# Mutating an antibody Fv against an HTH-type transcriptional regulator

The target was an HTH-type transcriptional regulator from *Cupriavidus necator*.

Target sequence: MHLSPLAHLLIAHLNELASHCGLTRTAGQILGLLYIAPRPLNADEIVFALNRSRSNISVGLKELDSWNLTQPSRTDVPRDRREYVRVPADVWISFRTLAAERKRREIDPAVAALRALRKEVGTGEDDAHLLARIDALLELLTLLGSWLDGMQRLDDEALRDAMRHGAAQERP

Starting heavy and light chains, each numbered sequentially: VH: QVQLQESGPGLVKPSETLSLTCTVSGGSVSSSASLNTWIRQSPGKGLEWIGHIFGSDRTYYNPSLKSRLTISIDTSKTQFSLKLSSVTAADTAIYYCVRRDSESDDIIWGQGTMVTVSS VL: DIQMTQSPSSLSASVGDRVTITCQASQDTLGSLNWYQQKPGKAPKLLIYDTDKLQTGVPSRFSGSGSGTDFTFTISSLQPEDIATYFCQHINLYGVAFGGGTKVEIK

Computed backbone of the complex, before any changes:
């Protein structure tokens, strides 16, 4: 495998995108490397491809596994017992996985916490303002969560169609 | 504990093949978890990467040298080697071998060996 | 191939001064940027790896910072034993690139 100047730039951009989704820098770089790699890689290859410590790569791989973003892979080489890892070639699978994990890790707990706080709000004048602000946040997060759940139920063609037409859709 | 020692002729004639070995003590040269590297240093070009061998047989070469370059491992002698064919005065340099295991943050350098290309 | 541009090529400073050396890569290094010290007649010695991590046994007055393509090496208080040439290095499985070096001297 040869890592061209374009491949370096692409990994950097994929890492930036991954970091905005809540992944660490190391996990994002591993994800980017695995996406552009023409075959599954073992941990030693990743260590040298990114020039990181083994412990740093191990932590990043565990993070990606906890996000369900990587899969174990078999090698065709006889008697190679090393563990290889890959990511889906279809980037939409990784996108959906990230969206689902963000909802589960961030949105769902935030909604639960706000609902619990809402129950503790009193009935005074200052409480009305606080309640209104909590309810606005709950509406936003609940709608976002429902939208993410709805997105997961669409097949790829339907999702792409919805994304193409949603922002450009004319009003009656 | 891992130590590296370069060896080979200090003088090579133009158009001939430069051949160096790096002897590794305290570790295995063929470990699938190791990267074994040749680097050279000259007054005109500073430090220059020559190539790696990863594990037992995966080689990576500097494109400017690739056509003249072979890096290999001899597991029976715990050595890895450099062969650079068709040398010129531009290949006069101090040659270093360098090793890293994937499980270590340590980068181990040999002491270097001077190679002069001269008639 | 990635290229490393290091500056300055030389500098002279007094004991106790803060010294700063910069290195610019032609493309994103993905954080794979090392700093070496080399004294005459010796092999390079690793000081900083992965942009900002101090190698074991290296004094804390040495540090590194940066990201992407722009990197800085700092000696917070220059000591007489720090007279040497310093190099940045980008390294991965597919290649290695070195900066041109910075010769550091005491006034």
């Amino acid at each position: 495998m040869h890592l061209s100047p374009l491949a370096h730039l692409l990994i950097a951009h994929l890492n930036e995108l991954a970091s905005h989704c809540g992944l660490t820098r190391t996990a994002g770089q591993i994800l980017g490397l695995l996406y552009i790699a023409p075959r599954p890689l073992n941990a030693d290859e990743i260590v040298f491809a990114l020039n990181r410590s083994r412990s740093n790569i191990s932590v990043g791989l565990k993070e990606l596994d906890s996000w369900n973003l990587t899969q174990p892979s078999r090698t065709d080489v006889p008697r190679d017992r090393r563990e290889y890892v890959r990511v889906p070639a279809d980037v939409w699978i990784s996108f959906r996985t990230l969206a689902a994990e963000r909802k589960r890790r961030e949105i769902d707990p935030a909604v639960a916490a706000l609902r619990a706080l809402r129950k503790e709000v009193g009935t005074g004048e200052d409480d009305a303002h606080l309640l209104a602000r909590i309810d606005a946040l709950l509406e936003l997060l609940t709608l976002l969560g429902s939208w993410l759940d709805g997105m997961q139920r669409l097949d790829d063609e339907a999702l792409r169609d919805a994304m193409r037409h949603g922002a450009a859709q004319e009003r009656p | 504990q891992v130590q590296l020692q370069e060896s080979g002729p200090g003088l090579v004639k133009p158009s001939e093949t430069l051949s160096l070995t790096c002897t590794v003590s305290g570790g295995s040269v063929s470990s699938s978890a190791s990267l074994n590297t040749w680097i050279r240093q000259s007054p005109g070009k500073g430090l220059e990467w020559i190539g790696h061998i990863f594990g037992s047989d995966r080689t990576y070469y500097n494109p400017s040298l690739k056509s003249r370059l072979t890096i290999s491992i001899d597991t029976s002698k715990t050595q890895f080697s450099l062969k650079l064919s068709s040398v010129t005065a531009a290949d006069t340099a101090i040659y270093y071998c360098v090793r890293r295991d994937s499980e270590s943050d340590d980068i181990i350098w040999g002491q270097g060996t001077m190679v002069t290309v001269s008639s | 191939d990635i290229q490393m541009t290091q500056s300055p090529s030389s500098l002279s400073a007094s004991v106790g001064d803060r010294v700063t050396i910069t290195c610019q890569a032609s493309q994103d290094t993905l954080g794979s940027l090392n700093w070496y010290q080399q004294k005459p007649g010796k092999a390079p010695k690793l000081l900083i790896y992965d942009t900002d991590k101090l190698q074991t046994g290296v004094p804390s007055r040495f540090s590194g910072s940066g990201s992407g393509t722009d990197f800085t090496f700092t000696i917070s208080s220059l000591q007489p034993e720090d007279i040497a040439t310093y190099f940045c290095q980008h390294i991965n499985l597919y290649g290695v690139a070195f900066g041109g070096g910075t010769k550091v001297e005491i006034k």

All structures and outcomes reported here were computed from a structural model and remain unverified by experiment.

## Round 1: heavy aspartate 101 to glutamate

Mutating heavy aspartate 101 to glutamate was predicted to be tolerated, without benefit. Either side chain at this CDR-H3 position only grazed target Phe48, so the extra methylene found no new partner. Elsewhere, light Asn92 lost its packing against target Ala49. The starting design remained the incumbent.

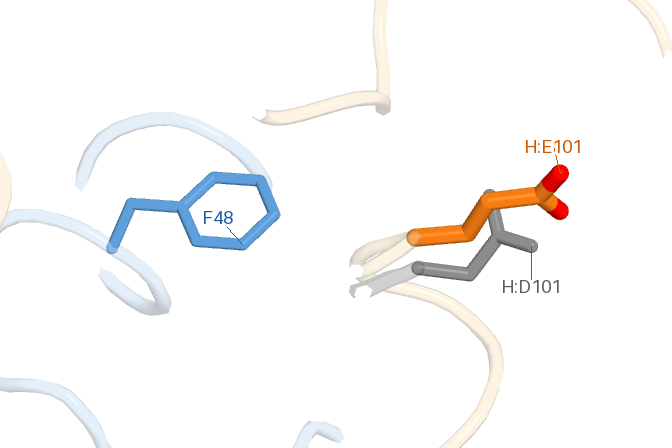
Heavy aspartate 101 to glutamate beside target Phe48, with the old side chain gray, the new one orange and target residues blue. Only one of the repeated predictions is pictured each time, with dashes for its possible hydrogen bonds; some don't hold up in repeat predictions, and the text doesn't count them.

## Round 2: heavy arginine 58 to aspartate

The modelled interface improved on changing heavy arginine 58 to aspartate, and this variant became the incumbent. In CDR-H2, the arginine had formed a salt bridge with target Glu45 while lying close to the like charges of target Arg39 and Arg82. The aspartate made no persistent contact. Withdrawing a long side chain from that electrostatic conflict may have been worth more than the salt bridge.

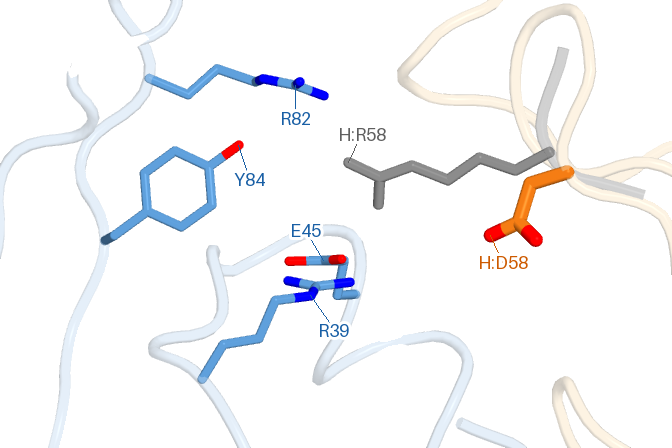
Heavy arginine 58 to aspartate, with target Arg39, Glu45, Arg82 and Tyr84.

## Round 3: heavy serine 104 to proline

Heavy serine 104 to proline left the score essentially unchanged and was not retained. The CDR-H3 serine had no stable partner, whereas proline rested against target Arg52 and Ser53. Other contacts shifted: a hydrogen bond to target Asp44 passed from heavy Ser102 to heavy Ser32, and heavy Ser102 came away from target Phe48. Gains and losses apparently cancelled.

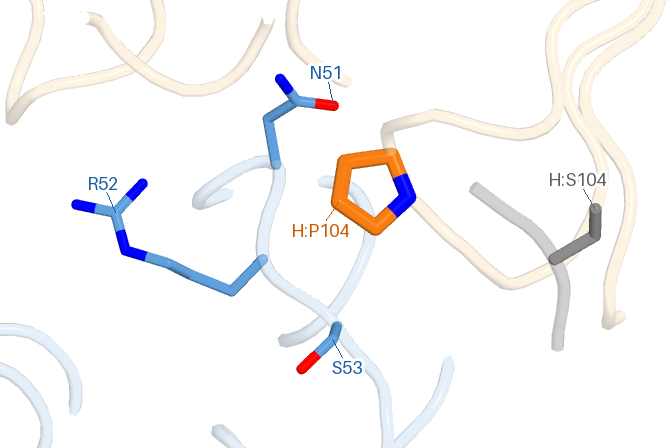
Heavy serine 104 to proline near target Asn51, Arg52 and Ser53, with the old binder laid onto the new pose.

## Round 4: heavy tyrosine 60 to aspartate and heavy serine 102 to valine

Together, heavy tyrosine 60 to aspartate and heavy serine 102 to valine were predicted to be severely damaging, and both were discarded. Heavy Ser102 in CDR-H3 had hydrogen-bonded to target Asp44 and packed against target Val47 and Phe48, while heavy Tyr60 in CDR-H2 had no lasting contact. The variant could not be placed reliably on the target. Valine lacks the serine hydroxyl, but either mutation could have been responsible.

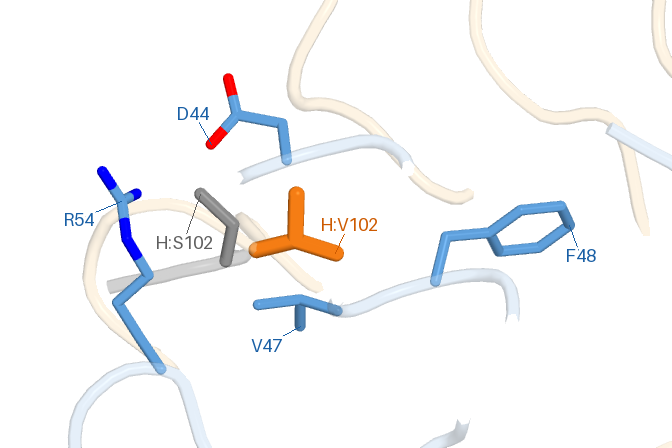
Heavy serine 102 to valine, with target Asp44, Val47, Phe48 and Arg54.

## Round 5: heavy glutamate 103 to aspartate and light glycine 31 to aspartate

The variant combining heavy glutamate 103 to aspartate with light glycine 31 to aspartate was expected to be a much stronger binder and became the incumbent. In CDR-L1, glycine had scarcely reached target Arg25. Light Asp31 packed against that arginine, formed a salt bridge with it and hydrogen-bonded to target Gln29. Light Asp28 also gained a salt bridge to target Arg25.

In CDR-H3, shortening the glutamate removed only a marginal contact with target Arg54. The acidic pairing around target Arg25 was therefore the more plausible source of the gain, although neither mutation was tested alone.

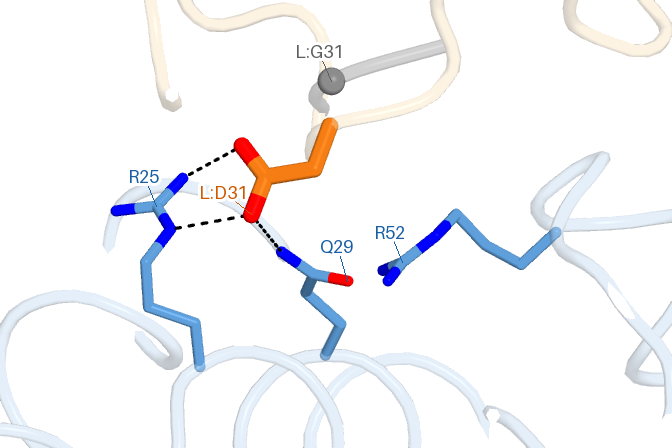
Light glycine 31 to aspartate, with target Arg25, Gln29 and Arg52.

## Round 6: heavy aspartate 105 to glutamine

Heavy aspartate 105 to glutamine was inferior by the score, so the aspartate stayed. Both residues packed against target Ser53 from CDR-H3, but only aspartate hydrogen-bonded to the backbone of target Arg54. The salt bridge between light Asp28 and target Arg25 also disappeared, and new CDR-L3 contacts evidently did not compensate. A short carboxylate probably suited this stretch of backbone better than a longer, neutral amide.

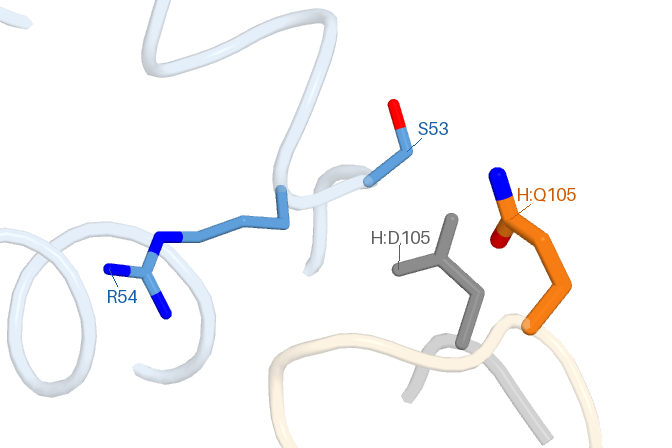
Heavy aspartate 105 to glutamine, with target Ser53 and Arg54.

## Round 7: heavy aspartate 58 to lysine

Changing heavy aspartate 58 to lysine was predicted to be neutral, and the incumbent was kept. By this stage the aspartate hydrogen-bonded to the backbone of target Met1, a residue that lysine merely brushed. Light Lys53 meanwhile gained a hydrogen bond to target Ser55. Positive charge was thus acceptable here, suggesting that the original arginine had suffered from its particular shape or placement.

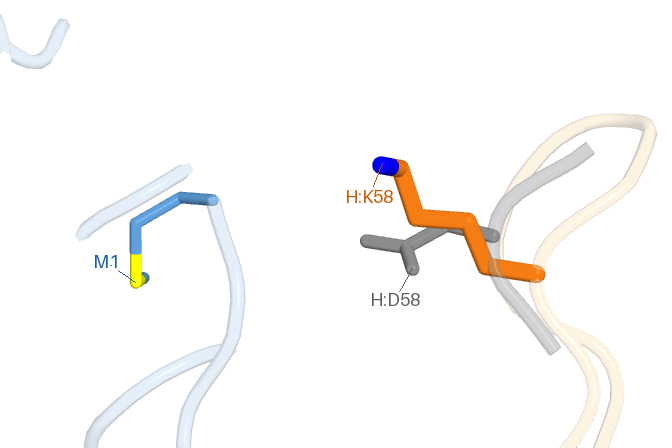
Heavy aspartate 58 to lysine, beside target Met1.

## Round 8: light serine 32 to aspartate and light asparagine 92 to glycine

With light serine 32 to aspartate and light asparagine 92 to glycine, the modelled interface deteriorated sharply, and the pair was rejected. Light Ser32 in CDR-L1 had lain against target Asn51, hydrogen-bonding to its side chain and backbone. Light Asn92 in CDR-L3 had only skimmed target His8 and Ala49. No dependable binding geometry emerged for the variant. A carboxylate may have fitted poorly in the serine's place, or glycine may have loosened its loop.

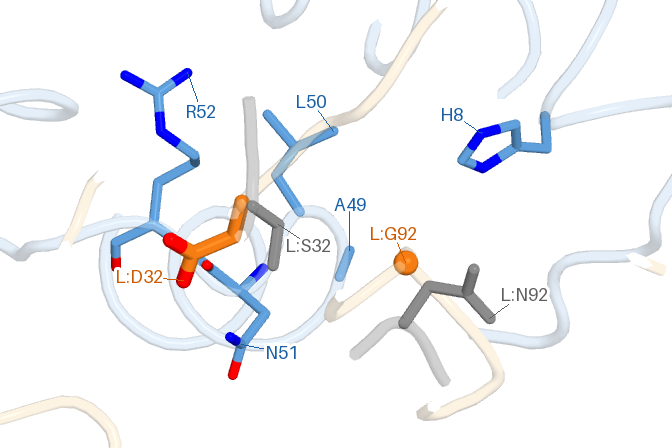
Light serine 32 to aspartate and light asparagine 92 to glycine, laid onto the earlier pose near target His8, Ala49, Leu50, Asn51 and Arg52.

## Round 9: light leucine 30 to asparagine and light isoleucine 91 to serine

A far weaker binder was expected from light leucine 30 to asparagine with light isoleucine 91 to serine, and neither was carried forward. The CDR-L1 leucine had covered the helical target residues His8, Ile11, Ala12 and Gln29, and the CDR-L3 isoleucine had leaned on target Asn51. The variant's position on the target was uncertain. Loss of nonpolar packing was a reasonable explanation, though it could not be apportioned between the sites.

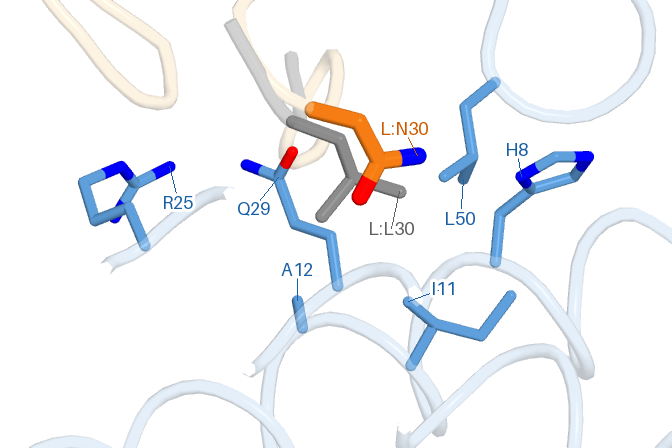
Light leucine 30 to asparagine, with target His8, Ile11, Ala12 and Gln29 among the residues drawn.

## Round 10: heavy arginine 100 to isoleucine and light aspartate 50 to histidine

Pairing heavy arginine 100 to isoleucine with light aspartate 50 to histidine was predicted to be highly damaging, and the incumbent stood. In CDR-H3, isoleucine preserved the packing against target Phe48 but lost arginine's hydrogen bonds to target Asn51 and the target Arg52 backbone.

In CDR-L2, the aspartate had formed a salt bridge with target Arg52 and hydrogen bonds with target Ser53 and Asn56. Histidine gave these up, packing against target Asn51 and Arg52 and bonding to the former's backbone. Both mutations removed polar contacts around the same target loop, so both may have contributed.

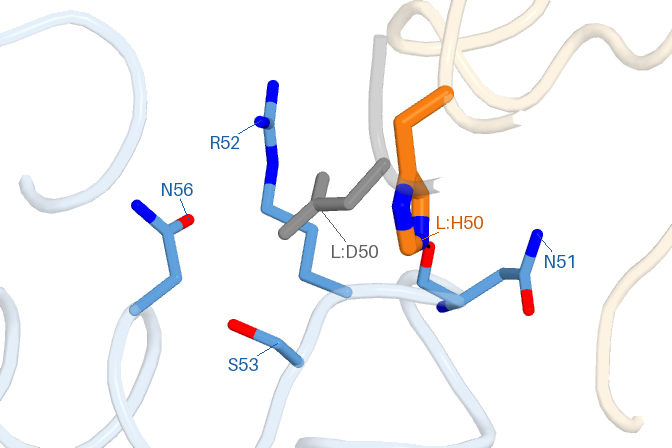
Light aspartate 50 to histidine, with target Asn51, Arg52, Ser53 and Asn56.

## Round 11: heavy phenylalanine 54 to tyrosine

Heavy phenylalanine 54 to tyrosine was about level with the incumbent by the score and was not adopted. Either ring packed against target Phe48 from CDR-H2, and the added hydroxyl found no hydrogen-bonding partner on the target. The shared aromatic ring appeared sufficient.

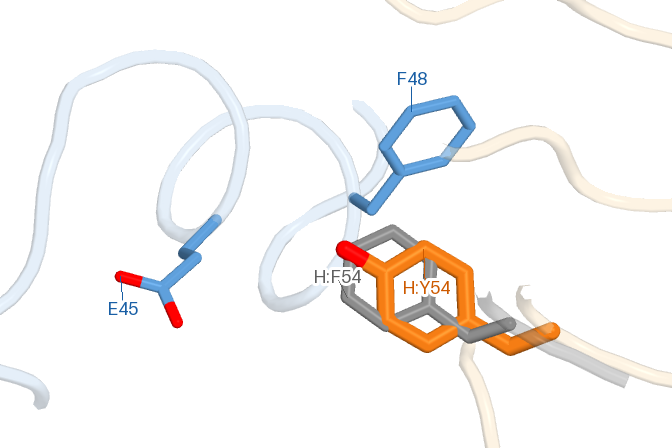
Heavy phenylalanine 54 to tyrosine, with target Glu45 and Phe48.

## Round 12: heavy aspartate 58 to methionine

The modelled interface deteriorated greatly with heavy aspartate 58 to methionine, which was discarded. The aspartate had bonded to the backbone of target Met1, and the variant yielded no trustworthy complex. Lysine had given up the same bond at no apparent cost, so the contacts did not explain this result. The position may simply have preferred a charged side chain to a hydrophobic one.

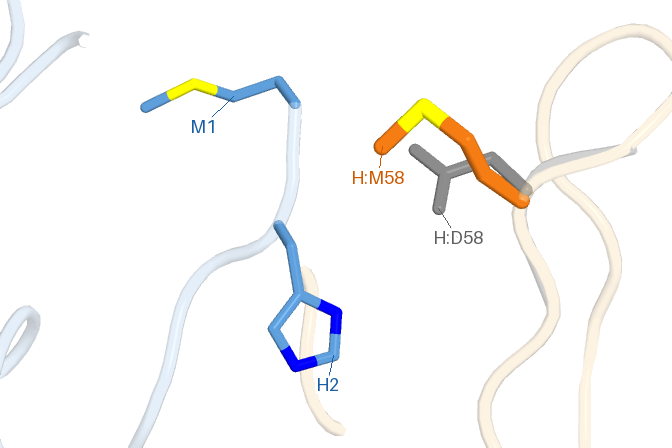
Heavy aspartate 58 to methionine, laid onto the earlier pose beside target Met1 and His2.

## Round 13: light serine 32 to lysine and light tyrosine 94 to aspartate

Light serine 32 to lysine with light tyrosine 94 to aspartate was far inferior by the score and was set aside. The CDR-L3 tyrosine had lain along target Leu3, Ser4, Pro5 and His8, hydrogen-bonding to the histidine, while the serine had engaged target Asn51. The variant could not be positioned with confidence. Loss of the aromatic surface and crowding by the long lysine were both plausible causes.

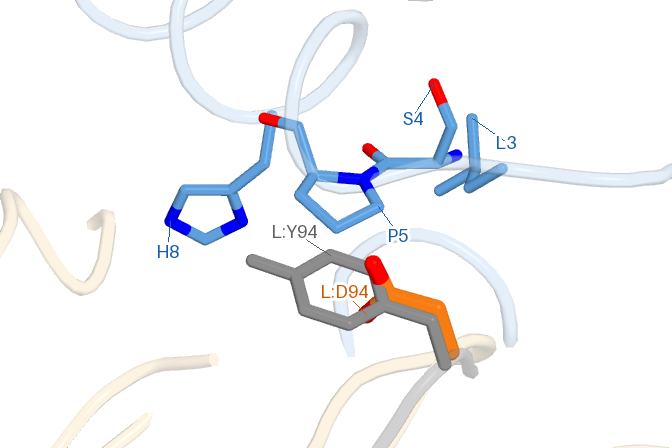
Light tyrosine 94 to aspartate, laid onto the earlier pose with target Leu3, Ser4, Pro5 and His8.

## Round 14: heavy arginine 100 to leucine

On its own, heavy arginine 100 to leucine was expected to give a much weaker binder, and arginine was retained. Leucine made only glancing contact with target Phe48 and Asn51, losing the arginine's packing and its hydrogen bonds to target Asn51 and Arg52. A new salt bridge from heavy Asp103 to target Arg54 did not make up the difference. Consistent with round 10, the site seemed to need arginine's reach and hydrogen-bond donors.

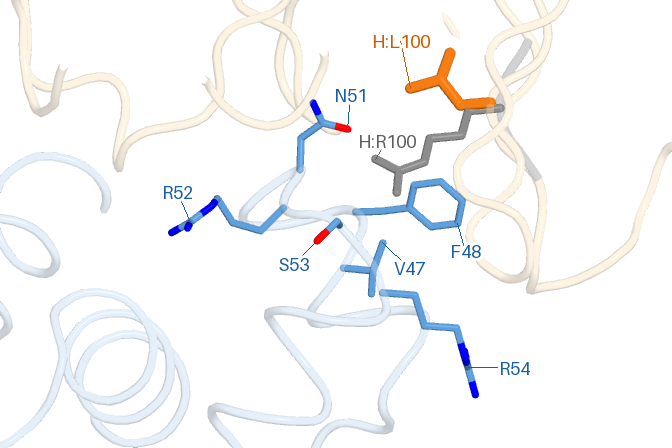
Heavy arginine 100 to leucine, with target Phe48, Asn51, Arg52 and their neighbors.

## Round 15: heavy aspartate 101 to glutamate and light threonine 29 to aspartate

Heavy aspartate 101 to glutamate combined with light threonine 29 to aspartate was predicted to be very damaging, and neither was kept. The glutamate again only grazed target Phe48, while the CDR-L1 mutation removed a faint contact with target His8. Nearby, heavy Asp105 lost its hold on target Ser53 and Arg54, and the light Asp28 backbone lost its hydrogen bond to target His8.

Because the glutamate had been tolerated in round 1, albeit in the starting design, suspicion fell on light Asp29 or on the combination. Another carboxylate between light Asp28 and Asp31 may have distorted the loop.

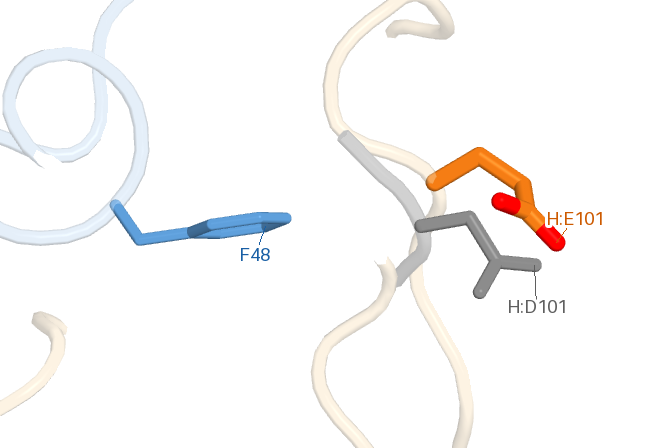
Heavy aspartate 101 to glutamate, beside target Phe48.

## Round 16: light tyrosine 94 to tryptophan

Mutating light tyrosine 94 to tryptophan was predicted to be advantageous and produced a new incumbent. Tryptophan kept the packing against target Leu3 and His8 but gave up target Ser4, Pro5 and the hydrogen bond to the histidine. In exchange, it reached the helical target residues Ala7, Ile11, Leu33 and Ala49.

The larger indole probably filled this mostly hydrophobic site more completely. Heavy Asp58 also engaged target Met1 and His2 more closely, although some CDR-L1 contacts were lost.

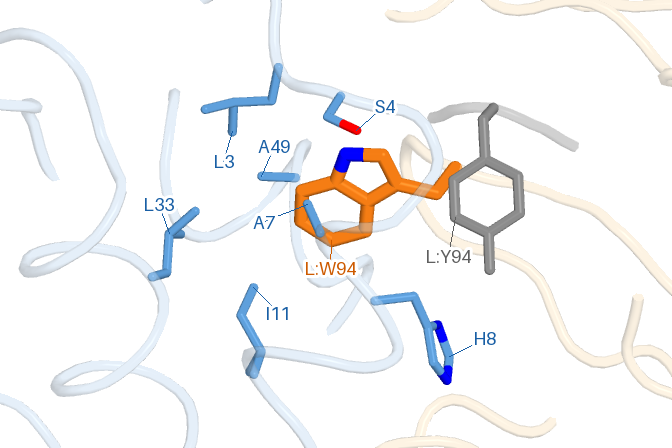
Light tyrosine 94 to tryptophan, with target Leu3, Ser4, Ala7, His8, Ile11, Leu33 and Ala49.

## Round 17: heavy phenylalanine 54 to tyrosine and light aspartate 50 to histidine

With heavy phenylalanine 54 to tyrosine and light aspartate 50 to histidine, the modelled interface deteriorated, leaving the incumbent in place. Tyrosine reproduced the packing against target Met1, Glu45 and Phe48. Histidine still touched target Arg52 and Ser53 and bonded to the target backbone, but lost the salt bridge and the hydrogen bonds to the side chains of target Ser53 and Asn56. Since tyrosine alone had been neutral in round 11, the missing carboxylate was the likelier cause.

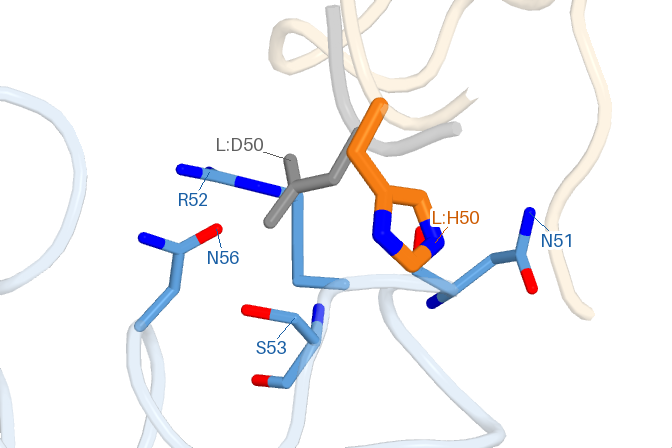
Light aspartate 50 to histidine, with target Asn51, Arg52, Ser53 and Asn56.

## The retained mutations

The best design arose in round 16 and was far superior to the start by the score. It carried heavy arginine 58 to aspartate, heavy glutamate 103 to aspartate, light glycine 31 to aspartate and light tyrosine 94 to tryptophan, and its interface was predicted with confidence.

Final sequences: VH: QVQLQESGPGLVKPSETLSLTCTVSGGSVSSSASLNTWIRQSPGKGLEWIGHIFGSDDTYYNPSLKSRLTISIDTSKTQFSLKLSSVTAADTAIYYCVRRDSDSDDIIWGQGTMVTVSS VL: DIQMTQSPSSLSASVGDRVTITCQASQDTLDSLNWYQQKPGKAPKLLIYDTDKLQTGVPSRFSGSGSGTDFTFTISSLQPEDIATYFCQHINLWGVAFGGGTKVEIK

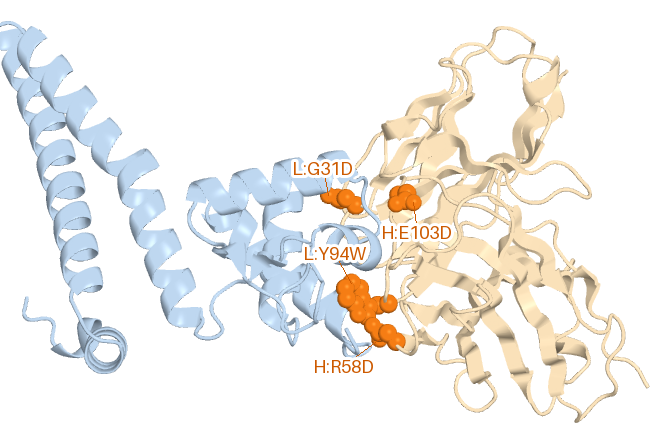
The whole final complex, with the target pale blue, the binder pale orange and the side chains that differ from the start as orange spheres.

## What the target asked of a binder

Against the target helices, the predictions favored large nonpolar side chains: tryptophan at light 94 among target Ile11, Leu33 and Ala49, and probably leucine at light 30 over target Ile11 and Ala12. Phenylalanine and tyrosine served equally at heavy 54, against target Phe48.

Around the target segment from Asn51 to Asn56, they favored specific polar partners: arginine at heavy 100 and aspartate at heavy 105 and light 50. Serine at light 32, beside target Asn51, and aspartate at light 31, facing target Arg25, also appeared favorable, though both were judged only through paired mutations. At heavy 58, near the target's N-terminus, aspartate or lysine was acceptable.

The predictions disfavored an aliphatic residue at heavy 100, loss of the carboxylate at heavy 105 or light 50, and methionine or the original arginine at heavy 58. Less directly, they argued against charged residues at light 32, aspartate at light 29 or 94, small polar residues at light 30 and 91 together, and aspartate at heavy 60 combined with valine at heavy 102.